An aspartate at the end of a helix marks the site on this target, a bacterial CoA-binding domain-containing protein. Its charged side chain lies beside a patch of nonpolar residues and a strand that carries a glutamate.

Target sequence: MSGAGLPGEDGDAIGRLLGDVRTIAMVGASPDPSRPSFGIMRYLQSAGYRVIPVNPGHAGTVLHGEPVRASLKEAGPVDLVNVFRRSEAIDEVVDQAIAARAPAIWTQLGIDNEPALARARAAGLEVVSRRCISVEHSRRR

Starting nanobody (VHH) sequence: QLQLVESGGGLVQAGGSMRLSCAASRNVVFYPVGWHRQAPGKQRELVAKIFGTRTQYADSVKGRFTISRDNTKNTVYLQMNSLKVEDTAVYYCAAGRLTEGQIYWGQGTQVTVSS

The two are predicted to dock like this:
């Protein structure tokens, strides 16, 4: 067992987090193939993750074989919230992640809201910010 | 500071069962929490881990041990079934945030499996 994240074993916190999660809620997932979330969702599925797309504007449609949920609450229990929303929406997503008891939140490139992310850390969540989850995963294969 | 206290260890015959408890001094609901063990003359090894909805196990205990938690009691459990002599070790509870690097350890509880 490659024990990501527990005592004394290795220094790669992102790698440990990626090894510990299985179910990811993708908030801001888009059916538009030109948007980064489209290809990243497929990548994560191919890597063995269950990815639950969350987007109220597309709720009830199917994206990469998964029904799109209207809200993070409707996604059920998840291990990580991967965020593809504008920086100003991050406060709301943090509140939702805390309420859902998701233990981790991961914001993508170009998303800046350090006060909201500080609130997530203070609530006890693992926070990865301003990194592409597929790039970080692929470099650790 | 987070304090962890293990309990539930002792002497048990091979084939028997035992449940270890790890009481935390505060809420660890968002932390990865694991059980490690160290047999005489061997390195400490991760036995089981819980994070979010996911549990993970060492191959040597898979199917026999179950990690679980009760967040209302700030307690993590290790249910050990079908115990073998080679499970004899000091068992330690550990918790720590993945991105902070700090790891909190309990004092350990002895488990001795007799043939």
């Amino acid at each position: 067992m490659s024990g990501a994240g527990l005592p004394g074993e290795d220094g790669d916190a992102i790698g440990r987090l990626l090894g510990d999660v299985r179910t990811i809620a993708m908030v801001g997932a888009s059916p538009d193939p030109s948007r980064p979330s489209f290809g990243i969702m497929r990548y994560l599925q191919s890597a063995g993750y269950r990815v639950i797309p969350v987007n109220p504007g597309h709720a009830g449609t199917v994206l990469h074989g998964e029904p799109v949920r209207a809200s993070l609450k409707e996604a059920g229990p998840v291990d990580l919230v991967n965020v593809f929303r504008r920086s100003e929406a991050i406060d709301e997503v943090v509140d939702q992640a805390i309420a859902a008891r998701a233990p981790a939140i991961w914001t993508q490139l170009g998303i800046d809201n350090e006060p909201a992310l500080a609130r997530a850390r203070a609530a006890g969540l693992e926070v990865v910010s301003r990194r592409c989850i597929s790039v970080e995963h692929s470099r650790r294969r | 500071q987070l304090q962890l206290v293990e309990s539930g260890g002792g002497l048990v015959q091979a084939g028997g069962s035992m449940r270890l408890s790890c009481a935390a001094s505060r809420n660890v609901v968002f932390y990865p929490v694991g059980w490690h063990r160290q047999a005489p003359g061997k390195q400490r090894e991760l036995v089981a881990k819980i994070f979010g909805t996911r549990t993970q196990y060492a191959d040597s205990v898979k199917g026999r041990f179950t990690i679980s938690r009760d967040n209302t009691k700030n307690t993590v459990y290790l249910q050990m079934n079908s115990l073998k002599v080679e499970d004899t070790a000091v068992y330690y509870c550990a918790a720590g945030r993945l991105t902070e690097g700090q790891i909190y350890w309990g004092q350990g509880t002895q488990v001795t499996v007799s043939s």

All structures and outcomes here come from a structural model and, though plausible, have not been checked by experiment. Numbering is sequential along each chain and follows no antibody scheme.

The aspartate is the target's D20. In the starting design, the binder's CDR2 meets it with a salt bridge from K49, a hydrogen bond from Q56 and the ring of F51. In CDR1, F30 rests against the target's R101 to P103 and A123 to L125. In CDR3, L98 and T99 hydrogen-bond to the target's glutamate, E126.

The first variant combines R54W in CDR2 with G96I in CDR3 and is predicted to bind more weakly than the start. The binder's R54 hydrogen-bonds to the backbone of the target's G19, while G96 has no steady partner. The variant has no reliable pose, so loss of that bond and crowding by isoleucine are only possible causes.

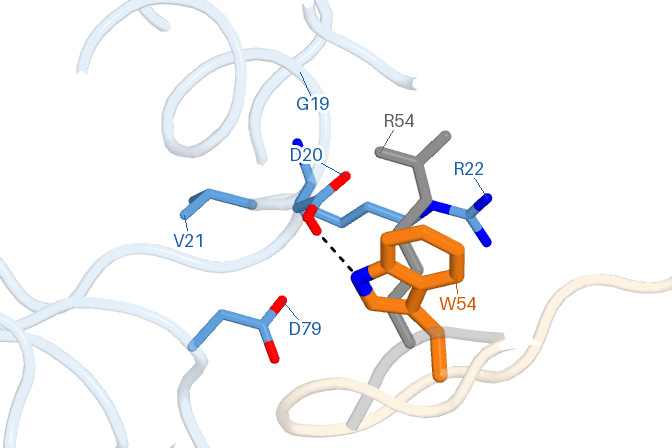
R54W beside the target's G19, D20 and R22, with the old side chain gray, the new one orange and target residues blue. In every panel, a dashed line is a polar contact in that particular model; some don't hold up in repeat predictions, and the text doesn't count them.

Y57W in CDR2 with A95K in CDR3 is predicted to be very damaging. Neither original residue touches the target consistently, and the variant cannot be placed with confidence, so contacts do not explain the result. A long, charged lysine in place of alanine might disturb the nanobody's own structure.

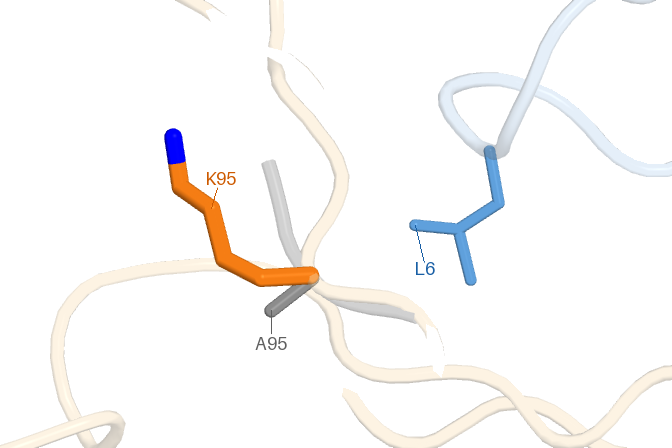
A95K near the target's L6, with the variant laid onto the earlier design's pose.

Pairing R54F in CDR2 with T99R in CDR3 is predicted to weaken binding greatly. The binder's T99 lies against the target's A13 and holds E126 through both backbone and side chain. Arginine complements a glutamate in charge but may be too long here, and phenylalanine cannot make the hydrogen bond of R54. No dependable pose distinguishes these explanations.

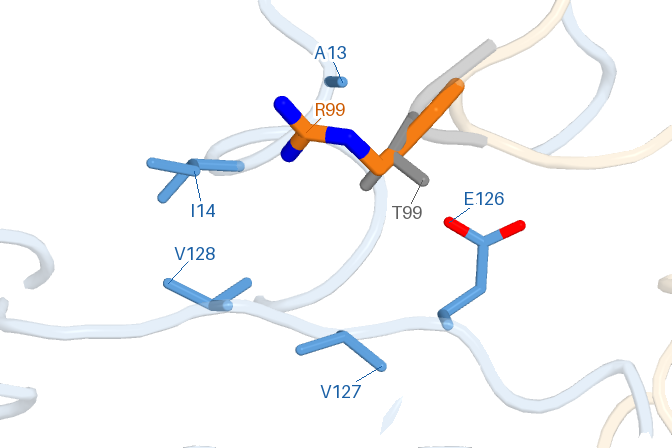
T99R with the target's A13, I14 and E126 to V128.

F30R in CDR1 and Q56N in CDR2 together bring a large predicted loss of binding. The original phenylalanine covers a mostly nonpolar surface around the target's P103 and L125, which probably suits a charged group poorly. Asparagine may also fall short of the target's D20, although the new contacts remain uncertain.

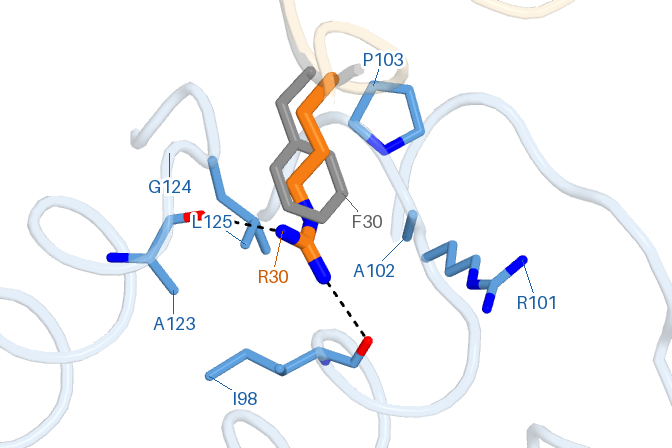
F30R among the target's R101 to P103 and A123 to L125.

V29I and P32R, both in CDR1, are predicted to strengthen binding greatly. Where proline only grazes the target's L6 and E126, R32 lies against L6 and forms a salt bridge with D20. I29 reaches the target's R101, whereas valine has no steady contact. The pose shifts, and the binder's L98 gains contact with the target's A13. Charge pairing and added packing may both contribute, and both replacements are carried forward.

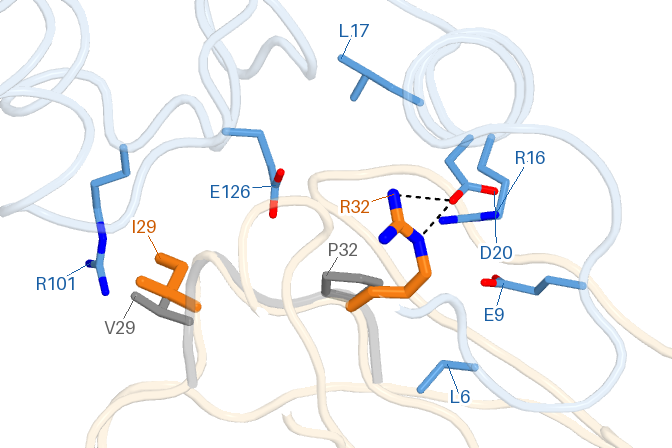
P32R and V29I with the target's L6, E9, D20 and R101.

Added to this new background, L98I and G101S in CDR3 are predicted to be advantageous. I98 keeps leucine's packing against the target's R16, L17 and E126, gives up contacts with G3 and A13, and hydrogen-bonds through its backbone to R16 as well as E126. S101, like glycine, only brushes the target. Elsewhere the binder's Q56 gains a bond to the target's G19 backbone and R97 settles against E126, although R32 nears the like charge of the target's R16. The gain may reflect several small adjustments, and both replacements stay.

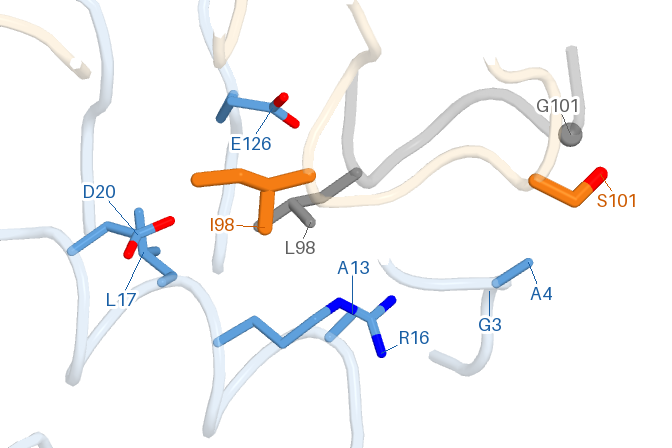
L98I and G101S with the target's G3, A4, R16, L17 and E126.

T53N with Q56N, both in CDR2, is predicted to be highly damaging relative to the best design so far. T53 touches the target's P77 and hydrogen-bonds to D79, while Q56 bonds to the target's G19 and D20. No clear pose emerges. Asparagine is also polar, but presumably presents its bonding groups in different places.

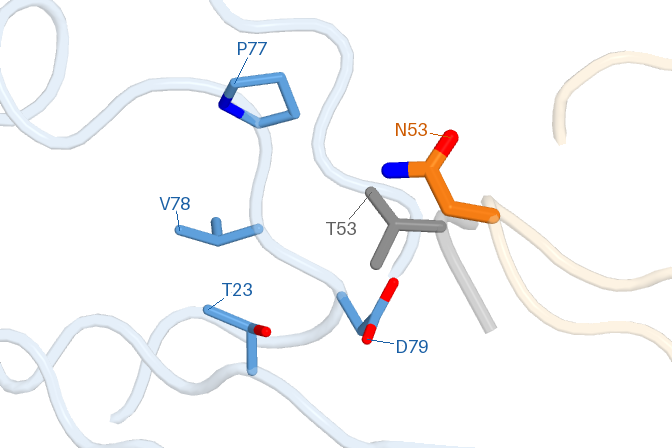
T53N near the target's T23, P77, V78 and D79.

The CDR3 replacements R97K and E100L are predicted to strengthen binding, and both are kept. Contacts do not readily explain why. K97 stays against the target's G124 and E126 but loses arginine's salt bridge to E126 and bond to L125, and the binder's R54 and Q56 also lose contacts. E100 scarcely meets the target, and L100 has no steady partner. Removing a negative charge near an acidic site may help.

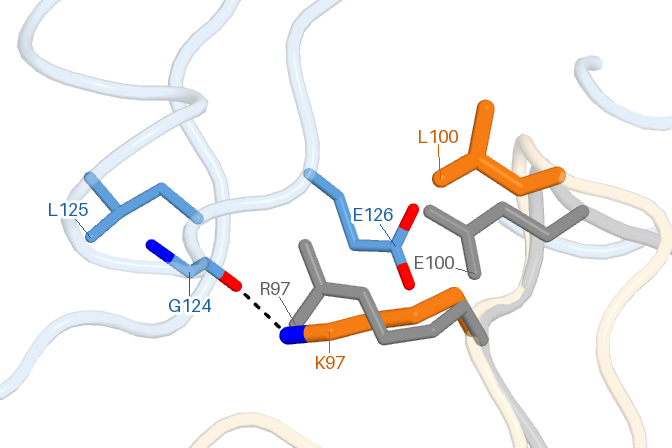
R97K and E100L, shown with the target's G124, L125 and E126.

I29D in CDR1 with I98N in CDR3 is predicted to be tolerated, leaving binding about the same. D29 adds a salt bridge to the target's R101, and N98 makes side-chain hydrogen bonds to A13, R16 and E126 but no longer covers L17. As the pose shifts, the binder's R32 exchanges a salt bridge with the target's E9 for one with E126. Gains and losses appear to cancel, and the isoleucines are retained.

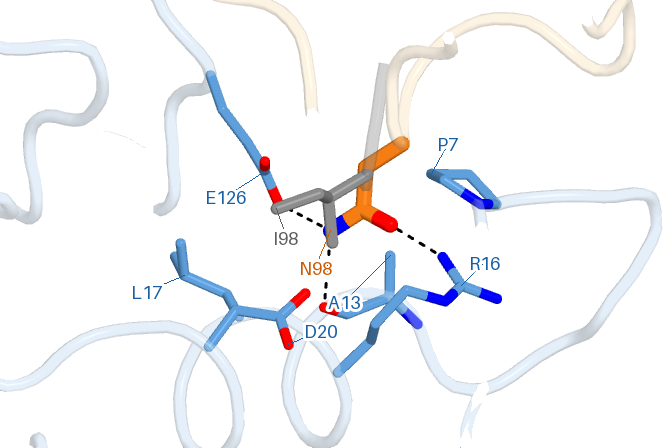
I98N among the target's A13, R16, L17 and E126.

With F51N in CDR2 and T99R in CDR3, predicted binding falls sharply. The F51 ring lies against the target's L17, V21, P103 and A104, between D20 and E126. A small amide is unlikely to fill that space, and arginine again removes the threonine hydroxyl that bonds to E126. Without a trustworthy pose, either could be responsible.

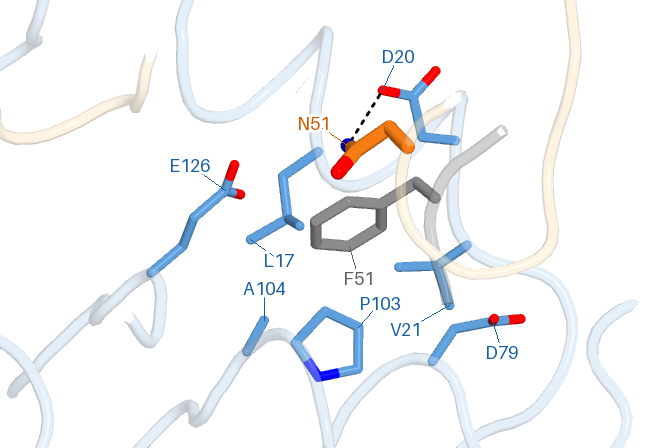
F51N with the target's L17, D20, V21, P103 and E126.

F51Y in CDR2 with S101P in CDR3 is predicted to be neutral. Tyrosine preserves most of the ring's packing and adds hydrogen bonds to the target's E126 and P103 backbone, while proline loosens serine's contact with the target's A4. The new bonds may only repay the cost of taking a hydroxyl out of water. The best design so far is unchanged.

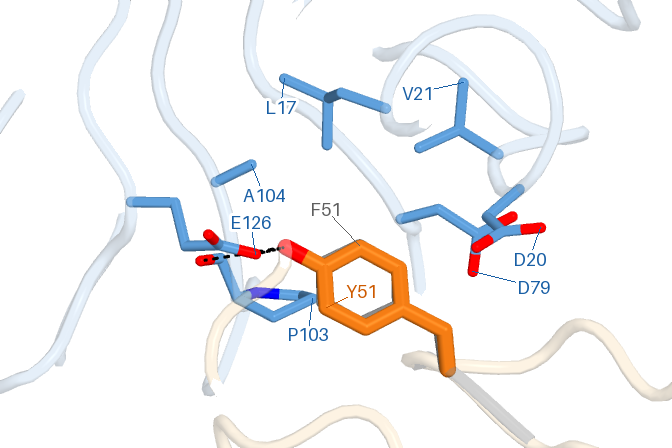
F51Y with the target's L17, V21, P103, A104 and E126.

A variant carrying F30Y in CDR1 and G52L in CDR2 is predicted to bind far more weakly. F30 fits against the target's P103 and G124, and G52 lies just within reach of the target's D79 and P103. There may be no room for the added hydroxyl, the leucine side chain or both, but the variant's placement is too uncertain to tell.

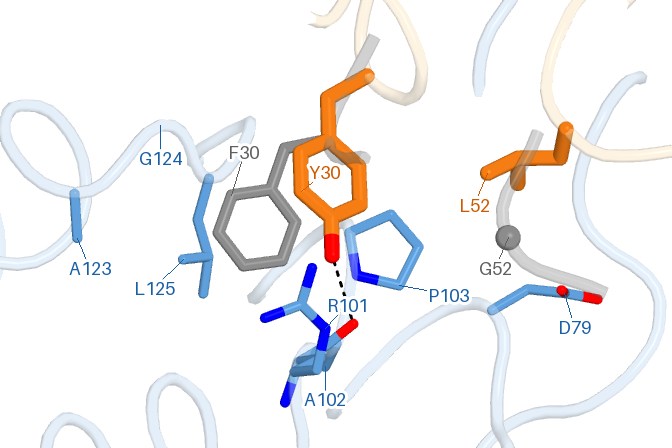
F30Y and G52L near the target's D79, P103, G124 and L125.

I29T in CDR1 with K97R in CDR3 is predicted to weaken binding. Threonine still touches the target's R101, though it offers less nonpolar surface than isoleucine. Arginine regains its bond to the target's L125 backbone but lacks lysine's packing against E126. Reduced packing may outweigh the added bond.

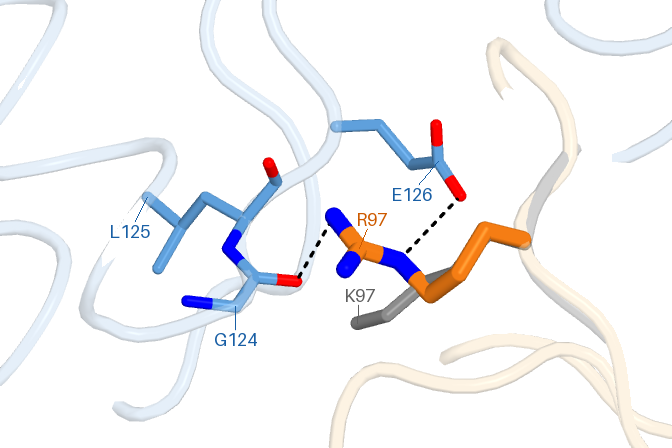
K97R beside the target's G124, L125 and E126.

Q56N in CDR2 with I103H in CDR3 is predicted to be severely damaging. Histidine lies against the target's G5 and L6 much as isoleucine does, but N56 hardly reaches the target's D20, and glutamine's hydrogen bond is gone. This suggests that length matters at position 56, although the more polar histidine may carry its own cost.

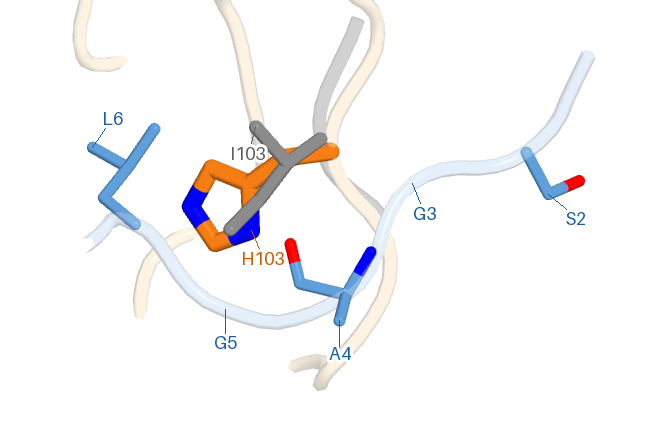
I103H alongside the target's S2 to L6.

Combining Q56K in CDR2 with K97Y in CDR3 is predicted to weaken binding substantially. Tyrosine keeps lysine's contacts with the target's G124 and E126. K56, despite its complementary charge, only skims the target's D20 and makes no hydrogen bond, and the binder's R54 loses its bond to the target's G19. The disturbed CDR2 bonding is the likelier cause, though it is not isolated.

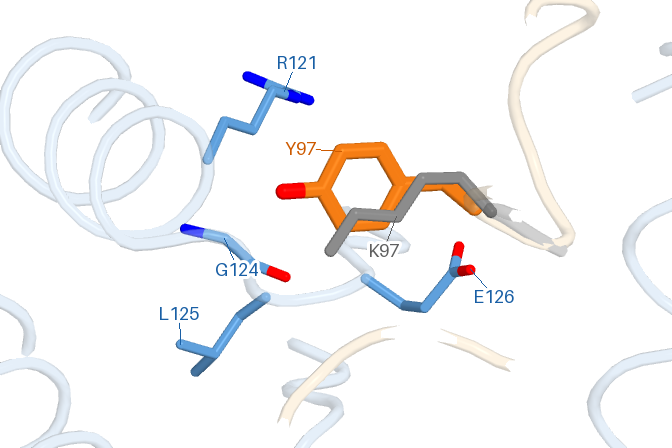
K97Y with the target's R121, G124, L125 and E126.

For I29R and R32E in CDR1, the predicted effect is very damaging. In the best design so far, R32 forms salt bridges with the target's E9 and D20, and I29 rests on the target's R101. Each replacement would bring like charges together, a plausible reason why no convincing pose is found.

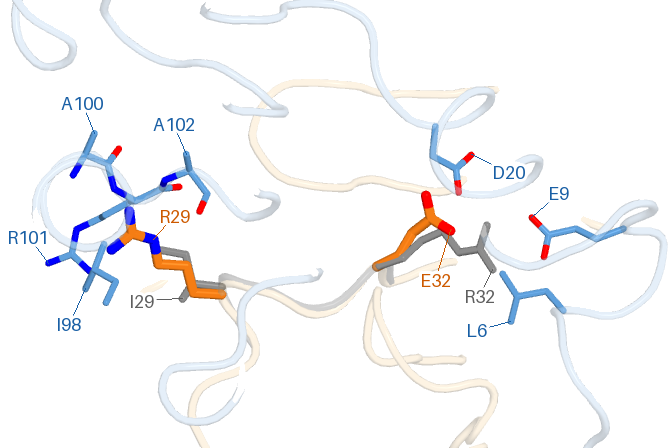
R32E and I29R near the target's E9, D20 and R101, with the variant laid onto the earlier design's pose.

The best design overall carries V29I, P32R, R97K, L98I, E100L and G101S. Its interface is modelled with confidence, and it is predicted to bind far more strongly than the start.

Final sequence: QLQLVESGGGLVQAGGSMRLSCAASRNVIFYRVGWHRQAPGKQRELVAKIFGTRTQYADSVKGRFTISRDNTKNTVYLQMNSLKVEDTAVYYCAAGKITLSQIYWGQGTQVTVSS

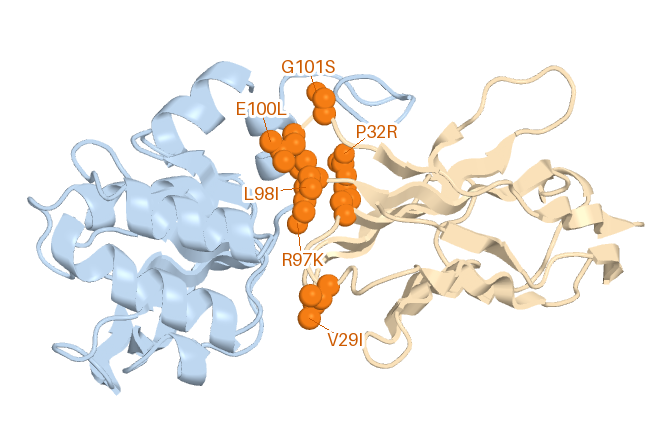
The whole final complex, with the target pale blue, the binder pale orange and side chains that differ from the start as orange spheres.

The predictions favor a binder that surrounds the target's D20 with positive charge and well-placed hydrogen bonds. The binder's R32 and K49 pair with both D20 and E9, and Q56 has the reach to bond to D20. Aromatic rings cover the adjoining nonpolar surface, with phenylalanine at binder position 30 and phenylalanine or tyrosine at 51. Compact threonines at 53 and 99 bond to the target's D79 and E126 respectively, and R54 holds the target's backbone at G19 and V21. The binder's I29, K97 and I98 supply further packing, although a polar pair at 29 and 98 that forms its own bonds is tolerated.

The predictions disfavor like charges facing the target's D20 or R101, loss of the rings at binder positions 30 and 51, asparagine or lysine at 56, arginine at 99, aromatic residues at 54, and bulky side chains at 52, 95 and 96. Because the replacements come in pairs, each preference is an inference, best supported where it recurs, as it does for glutamine at 56.